# Design review: a minibinder against a DUF1491 family protein

The feature to look at first on this target is a lysine with acids for neighbors. It sits on a strand, and the acidic side chains around it come from a helix and from another strand. A binder that reaches for the acids with positive charge also has to live beside that lysine.

The target is a bacterial DUF1491 family protein, and the binder is an 80-residue minibinder.

Target sequence: MTDDRIPTEIWVTAVMRQCMTKGIPVTVAHKGAIAAGTVMVKIFVQGQGCKLLNQSRDENGNLGWMDIFDGSLVEERKADDYIRRTTSRDPDIWVVEVEDKSGANPFEGKVF

Starting binder sequence: SLKVFPLRQNLKNPKDIEFLTDPGENREELIKAAQKIYKLLDKSKPRQKLIIEIIFDGKIKPAIVFVPLKDGLADISILV

Predicted starting complex, target first:
Amino acid sequence: MTDDRIPTEIWVTAVMRQCMTKGIPVTVAHKGAIAAGTVMVKIFVQGQGCKLLNQSRDENGNLGWMDIFDGSLVEERKADDYIRRTTSRDPDIWVVEVEDKSGANPFEGKVF
Amino acid sequence: SLKVFPLRQNLKNPKDIEFLTDPGENREELIKAAQKIYKLLDKSKPRQKLIIEIIFDGKIKPAIVFVPLKDGLADISILV
């Protein structure tokens, strides 16, 4: 994956198609900017809680994901409250929700 | 090749549909699919999967549908 050439909408729909063909439920919780919006991933781990990953860059500028709750699974309400506050401040971000008991990030890439 | 269409439906007004990506030429067929999905949903379930037939590109096709329900809205993903 790369963020430098393709519109975010195209990237999001490609990942969604990959999830759905594998039987992994995926939806768009918030539509962002078509071309250049960044992505936040909500991972619903049934029976355990939610993980939020925000697209980010490390100290060297390499793309990856920041775990908002530092590896903790949180109640869905807490994750959804964070999403609502974040999208209110920056409506250009996309939020994609997956339901996957593995907790895997469907967008791939390093989690910091 | 399969296509995914994310949309959002207002459960109090099911004709109120927001497309979360460009539906293109499929807009009217997807609106009709959302109406069918609305009739089949169990509104008491916060997350559900449906396997249904919809009209798409003028043909009857199987579709996989995922629907989380939140705050009076359905965030619907249709794979067809």

The lysine is target K42, and its acidic neighbors include E76, D80 and E97. In the starting design, binder R47 and K70 reach into this patch. R47 pairs with E76 and E97 and lies against F44, while K70 pairs with E76, D80 and E97. Both sit close to K42, a like charge.

The rest of the site is greasier. Binder V4 lies against T13, M16, R17 and M20 on the target's helical face, and binder P6 covers M16 and V28. Binder F66 fills in around M20, I24 and P25, and L79 also touches M20. Binder R8 and S77 use their side chains to hydrogen-bond the target's backbone at A29 and V26. At the edges, binder L20 meets V28, P68 meets T27, and binder T21 meets E9. The target has a T21 of its own, so the text says which one is meant.

Read every binding effect here as a prediction drawn from modeled structures; the structures and the outcomes are both computed, and neither is measured. Each variant is compared with the baseline, meaning the best design so far.

## 1. I to H at position 64

Looking at I to H at position 64 on strand 4 of the binder. Predicted call: reduces binding, by a clear but not drastic margin. The isoleucine only grazes target M20, and the histidine does the same, so the listed contacts barely change. One inference is that a more polar ring suits this spot beside a greasy methionine less well than a plain hydrocarbon side chain. The baseline stays as it is.

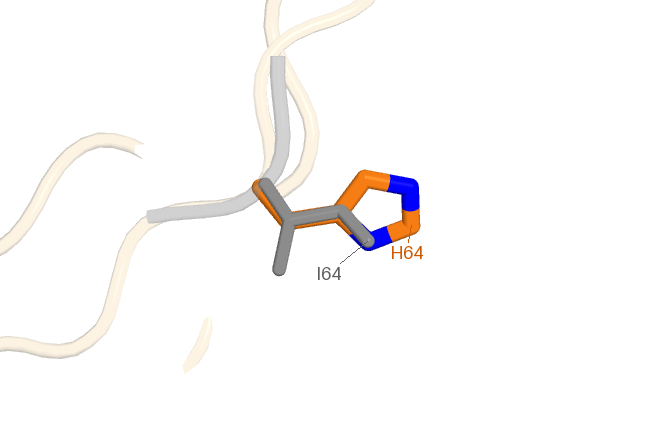
Close-up of I64H, with the old side chain in gray and the new one in orange; no target residue, which would be blue, is close enough to be drawn. In every panel, a dashed line is a polar contact in that particular model; the text counts only contacts that most of the models share.

## 2. T to V at position 21

Bottom line on T to V at position 21 of the binder, in a loop: much poorer predicted binding. The baseline threonine rests against target E9. With valine, the model no longer settles on a trustworthy placement, so there are no new contacts to read. Valine is close to threonine in size but lacks the hydroxyl, which suggests that a polar side chain is the better neighbor for a charged glutamate. The edit is not carried forward.

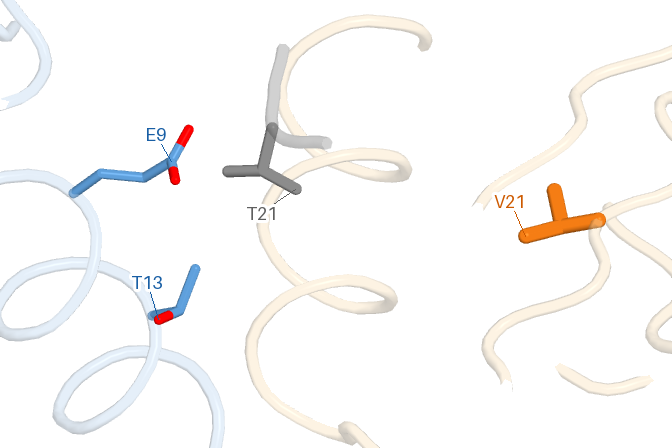
Close-up of T21V, the variant laid onto the earlier design's pose, with target E9 and T13 drawn.

## 3. L to G at position 2

It is binding to the target that is assessed for the L to G variant at position 2; the variant is predicted to bind about as strongly as the baseline. Position 2 lies in the loop ahead of strand 1, where the leucine makes only glancing contact with target R17 and T21. Glycine gives up that side chain, and its backbone now hydrogen-bonds R17. Elsewhere, binder K70 loses its salt bridge with E97. The leucine was contributing little, which may be why removing it costs so little. The baseline keeps its leucine.

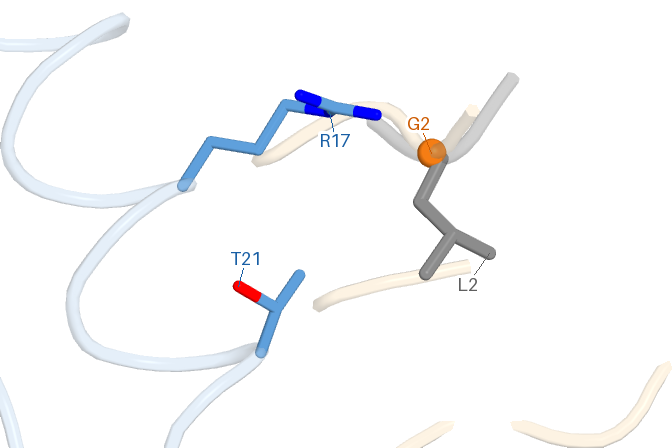
Close-up of L2G, with target R17 and T21 drawn.

## 4. K to S at position 39

The thing to know about K to S at position 39 is that it strengthens the predicted interaction with the target, by a clear margin. The position is on helix 1 of the binder. Neither the lysine nor the serine has a steady contact with the target, so the interface offers no explanation for the gain. The edit swaps a long, charged side chain for a small, neutral one, but nothing here shows how that helps. S39 joins the baseline.

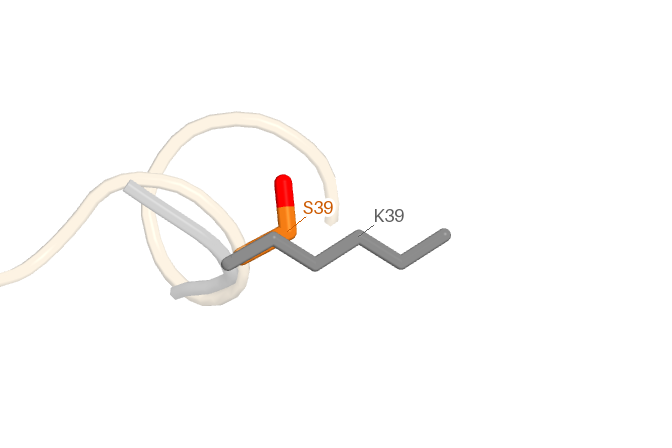
Close-up of K39S; no target residue is close enough to be drawn.

## 5. K to S at position 70

Looking at K to S at position 70, on strand 4 of the binder. Predicted call: strongly reduces binding. The lysine holds salt bridges with target E76, D80 and E97 while sitting near K42. Serine has no steady contact with the target at all. It does remove the crowding with K42, but it also removes the positive charge that answers the acids, and the likely reading is that the second effect dominates. K70 stays in the baseline.

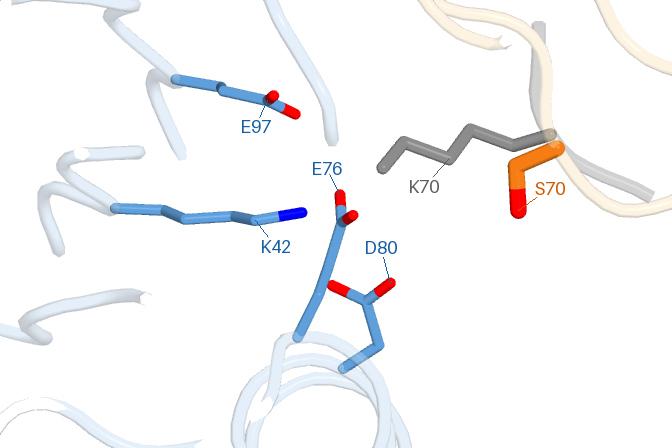
Close-up of K70S, with target K42, E76, D80 and E97 drawn.

## 6. V to F at position 4

Bottom line on V to F at position 4, on strand 1 of the binder: much poorer predicted binding. The valine nestles among target T13, M16, R17 and M20. Phenylalanine keeps M16, R17 and M20 but loses T13, and the neighboring binder P6 loses its contact with M16. Both side chains are hydrophobic, so the likelier problem is size, with the larger ring disturbing a close fit. The baseline keeps V4.

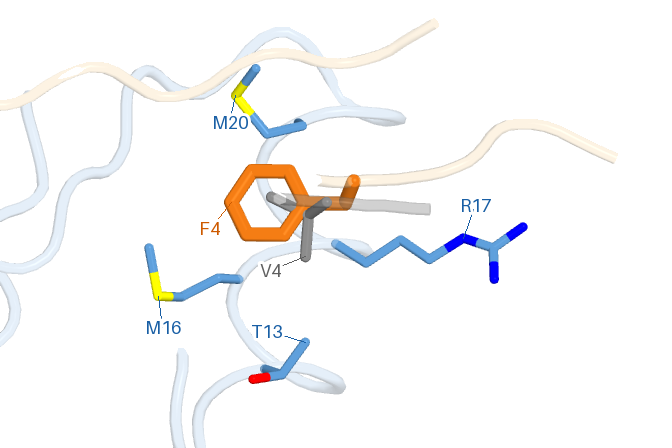
Close-up of V4F, with target T13, M16, R17 and M20 drawn.

## 7. L to W at position 2

It is binding to the target that is assessed for the L to W variant at position 2; the variant is predicted to bind less strongly than the baseline, by a clear margin. The leucine in this loop only brushes target R17 and T21. Tryptophan settles more firmly against the target's T21, so on paper it gains a contact. The contacts therefore don't explain the loss, though they do show that more touching is not automatically better. The edit is dropped.

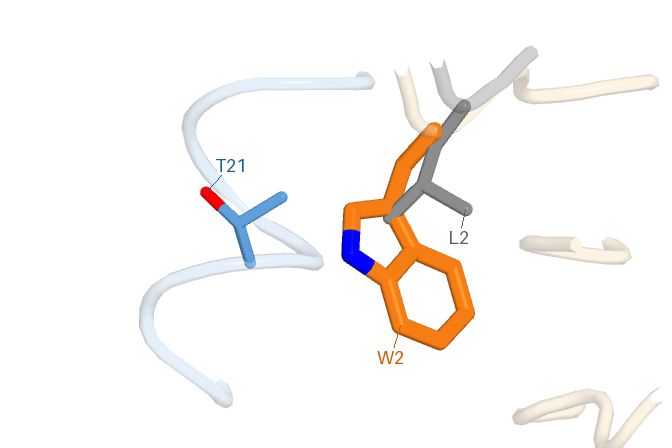
Close-up of L2W, with target T21 drawn.

## 8. V to L at position 4

The thing to know about V to L at position 4 is that it greatly weakens the predicted interaction with the target. The baseline valine again sits among target T13, M16, R17 and M20. The leucine variant has no reliable modeled placement, so its own contacts can't be described. Leucine is hydrophobic like valine but larger, which fits the inference that this spot on strand 1 has little room to spare. V4 remains.

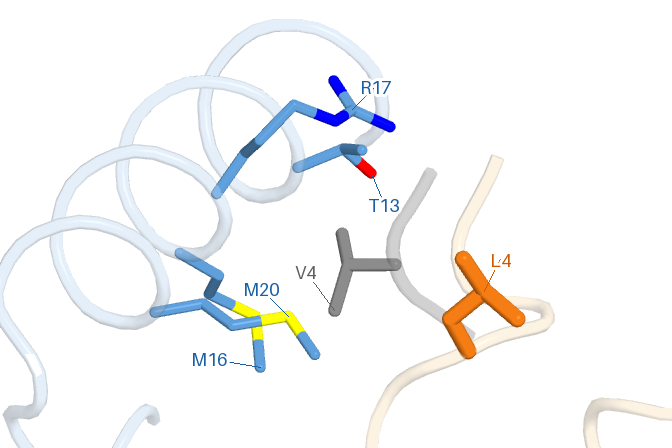
Close-up of V4L, with target T13, M16, R17 and M20 drawn.

## 9. R to Y at position 47

Looking at R to Y at position 47, on strand 3 of the binder. Predicted call: strongly reduces binding. The arginine does two jobs, lying against target F44 and forming salt bridges with E76 and E97, all close to K42. The model finds no dependable placement for the tyrosine variant. An aromatic ring could in principle suit F44, but tyrosine brings no positive charge for the acids, and that is the probable cost. R47 stays.

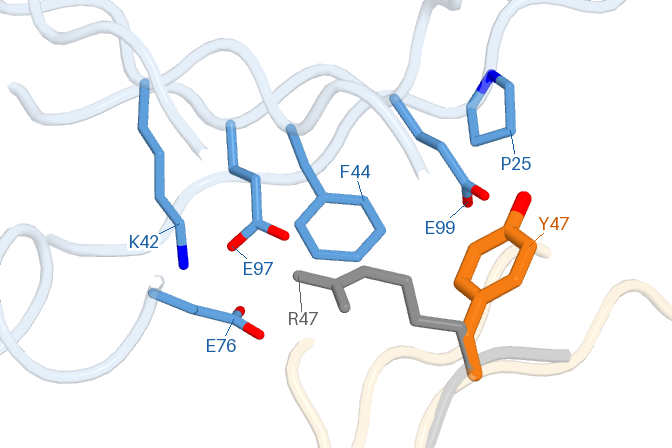
Close-up of R47Y, the variant laid onto the earlier design's pose, with target P25, K42, F44, E76, E97 and E99 drawn.

## 10. P to I at position 6

Bottom line on P to I at position 6, on strand 1 of the binder: much poorer predicted binding. The proline covers target M16 and V28. With isoleucine the predicted placement becomes unreliable, leaving no new contacts to compare. Isoleucine is also hydrophobic, so a loss of greasiness is not the answer. It is bulkier and lacks proline's rigid ring, and either difference could matter. The baseline keeps P6.

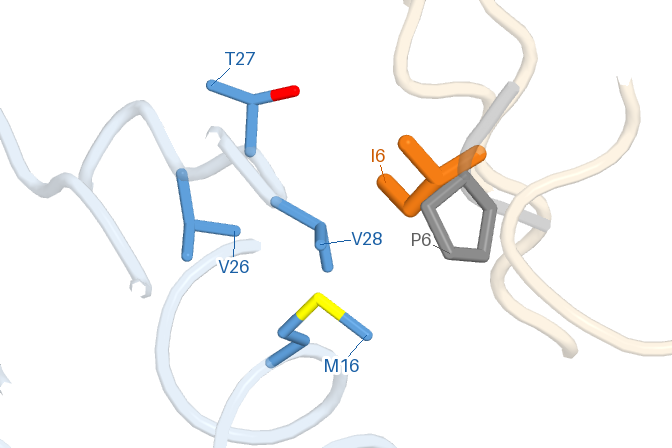
Close-up of P6I, with target M16, V26, T27 and V28 drawn.

## 11. L to I at position 20

It is binding to the target that is assessed for the L to I variant at position 20; the variant is predicted to bind more strongly than the baseline, by a clear margin. In the baseline this loop leucine lies against target V28 and K31. Isoleucine keeps both and adds W94, while its backbone hydrogen-bonds K31. Farther along, the backbone of binder L2 now hydrogen-bonds target R17. The two side chains are equally greasy and differ only in branching, so a better fit against V28 and W94 is a reasonable inference. I20 joins the baseline.

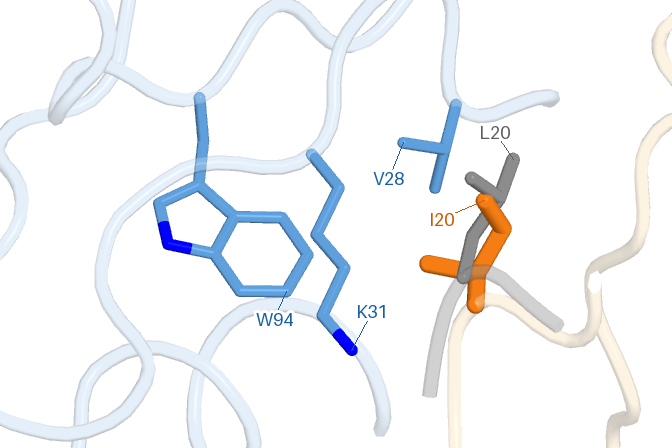
Close-up of L20I, with target V28, K31 and W94 drawn.

## 12. P to R at position 68

The thing to know about P to R at position 68 is that it strengthens the predicted interaction with the target, by a clear margin. This strand 4 proline rests on target T27. Arginine leaves that contact for salt bridges with E76, D80 and E97, also lying along E97, at the price of sitting near K42. Binder V4 loses T13, and K70 is no longer crowded against K42. The likely gain is added positive charge among acids. R68 joins the baseline.

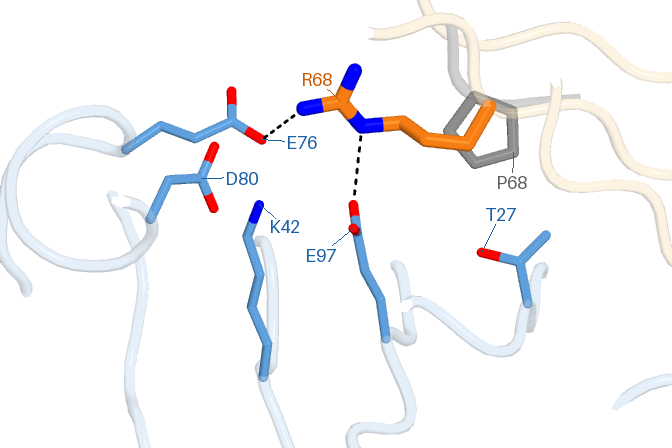
Close-up of P68R, with target T27, K42, E76, D80 and E97 drawn.

## 13. L to F at position 2

Looking at L to F at position 2, in the loop before strand 1. Predicted call: does next to nothing to binding. The baseline leucine's backbone now hydrogen-bonds target R17. Phenylalanine loses that bond and only skims R17 and the target's T21. Since the prediction hardly moves, the bond probably contributes little. The leucine stays.

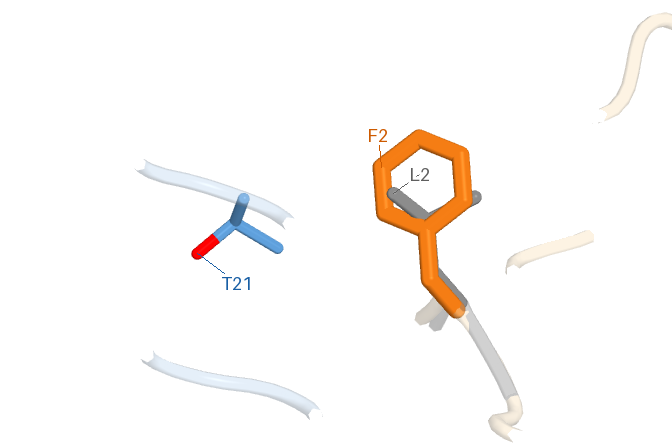
Close-up of L2F, with target T21 drawn.

## 14. D to S at position 75

Bottom line on D to S at position 75, on strand 5 of the binder: predicted binding is essentially unaffected. Aspartate rests against target T27, and so does serine. Around it, binder V4 regains T13 and R68 picks up T27, without a visible benefit. The result suggests that the aspartate's negative charge isn't needed here, since a small polar side chain does as well. The baseline keeps D75.

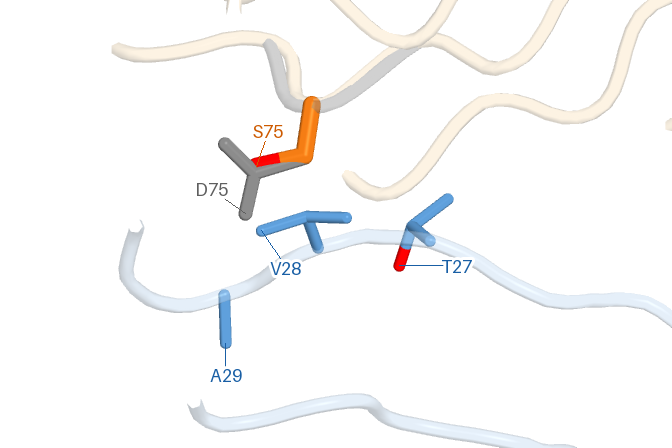
Close-up of D75S, with target T27, V28 and A29 drawn.

## 15. I to L at position 64

It is binding to the target that is assessed for the I to L variant at position 64; the variant is predicted to bind about as strongly as the baseline. Isoleucine only skims target M20, whereas leucine rests on it properly. Both are hydrophobic and alike in size, which probably explains why the exchange is tolerated. The firmer contact brings no clear gain, and I64 stays.

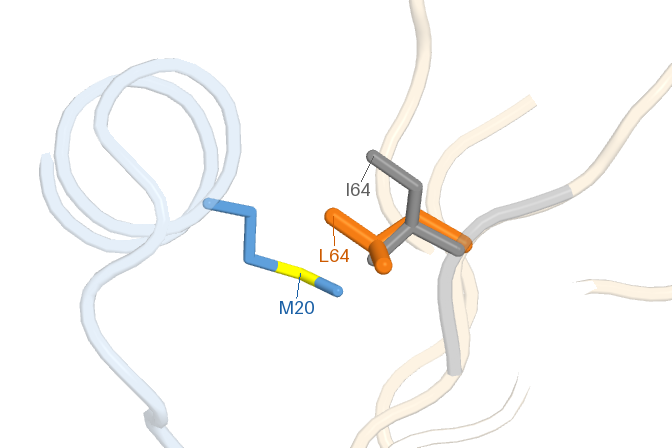
Close-up of I64L, with target M20 drawn.

## 16. S to R at position 77

The thing to know about S to R at position 77 is that it greatly weakens the predicted interaction with the target. The serine, on strand 5, touches target M20 and hydrogen-bonds the backbone of V26. Arginine lies against P25, V26 and T27 and forms salt bridges with E97 and E99, but the whole binder shifts.

Some contacts appear: P6 reaches T27, R8 bonds the backbone of V28, and R47 pairs with E99. Others go: V4 loses M16 and R17, and P6 loses M16. A long charged side chain is probably too large for this spot, and its new salt bridges don't make up for the disruption. S77 stays.

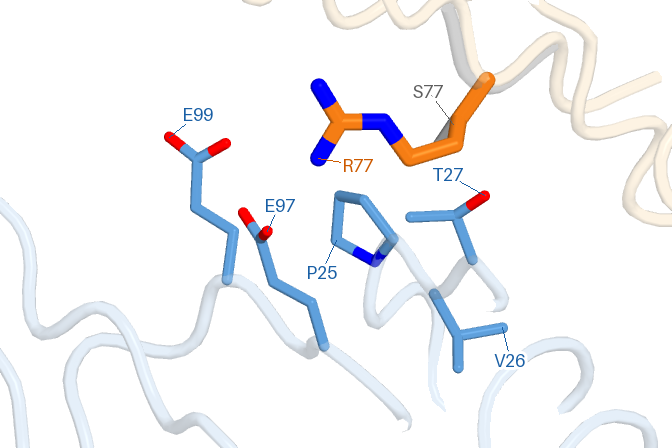
Close-up of S77R, the old binder laid onto the new pose, with target P25, V26, T27, E97 and E99 drawn.

## 17. L to P at position 2

Looking at L to P at position 2, in the same leading loop. Predicted call: leaves binding about where it was. The leucine's backbone bond to target R17 disappears, and proline merely skims R17 and the target's T21. Binder V4 regains T13. Nothing here moves the prediction noticeably, in keeping with a position that carries little of the interface. The baseline is unchanged.

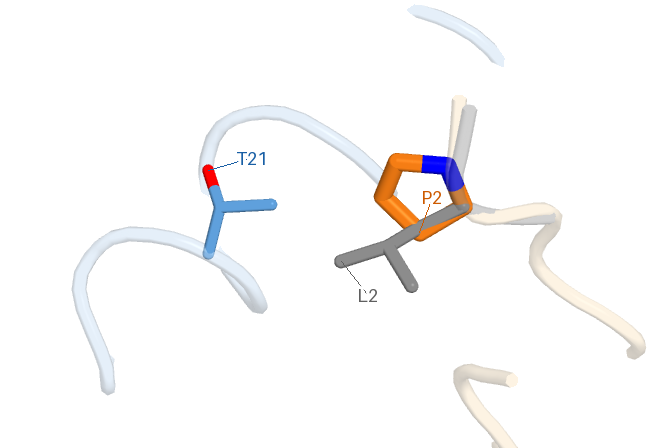
Close-up of L2P, with target T21 drawn.

## 18. L to R at position 2

Bottom line on L to R at position 2: predicted binding is about the same. The backbone bond to target R17 is lost again, and the arginine side chain only grazes R17. Two positive charges near each other offer no obvious attraction, yet no clear penalty shows either. The edit is not carried forward.

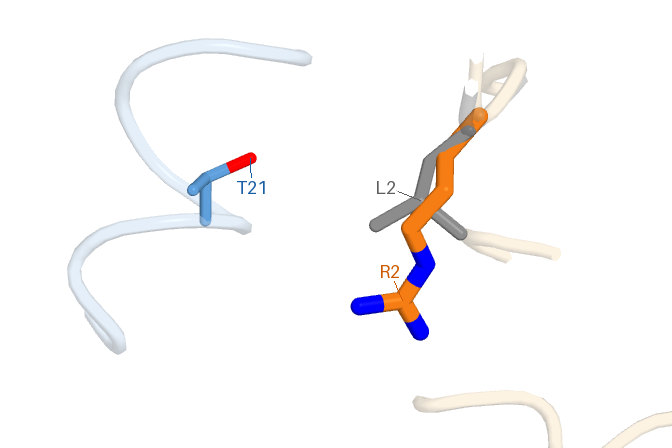
Close-up of L2R, with target T21 drawn.

## The best design

The best design is the baseline as it now stands: the starting binder with S39, I20 and R68. It is predicted to bind far more strongly than the start, and its modeled interface is a confident one.

Final binder sequence: SLKVFPLRQNLKNPKDIEFITDPGENREELIKAAQKIYSLLDKSKPRQKLIIEIIFDGKIKPAIVFVRLKDGLADISILV

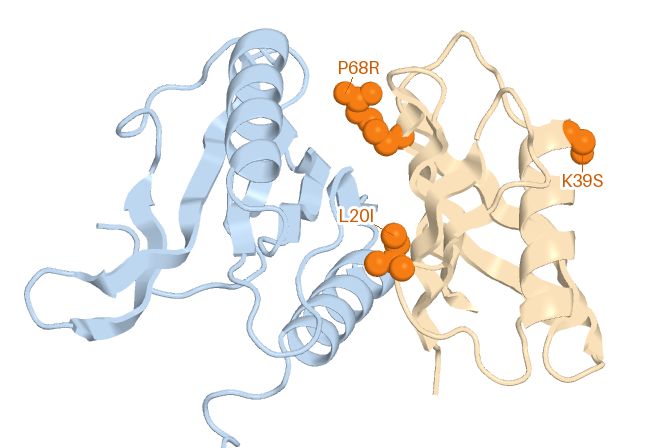
The whole final complex, with the target in pale blue, the binder in pale orange, and the side chains that differ from the start shown as orange spheres.

## What this target wants from a binder

The predictions favor positive charge facing target E76, D80 and E97. Binder positions 47 and 70 each lose heavily when their charge is replaced by a neutral side chain, and an arginine at 68 helps even with K42 nearby. Charge has to come from the right place, though: an arginine at 77 also finds acids, but shifts the binder and is predicted to bind much worse. A small serine is the safer choice there, touching M20 and bonding V26.

Against the helical face and V28, they favor compact hydrophobic residues. Position 4 wants valine, since both larger replacements fail badly. Position 6 wants proline, although only isoleucine has been tried against it. Position 20 does better with isoleucine than leucine, next to V28, K31 and W94. Position 64 accepts isoleucine or leucine near M20, but not histidine without a cost.

At the edges, threonine at binder position 21 suits E9 better than valine does. Position 75 takes aspartate or serine beside T27. Position 2 is permissive: glycine, phenylalanine, proline and arginine all leave the prediction about level, and only tryptophan hurts. Serine at position 39 helps for reasons the contacts don't show, so it is worth keeping but not worth turning into a rule.

What to avoid, on these predictions, is extra bulk at position 4, lost charge at 47 or 70, and any edit judged only by the contacts it adds.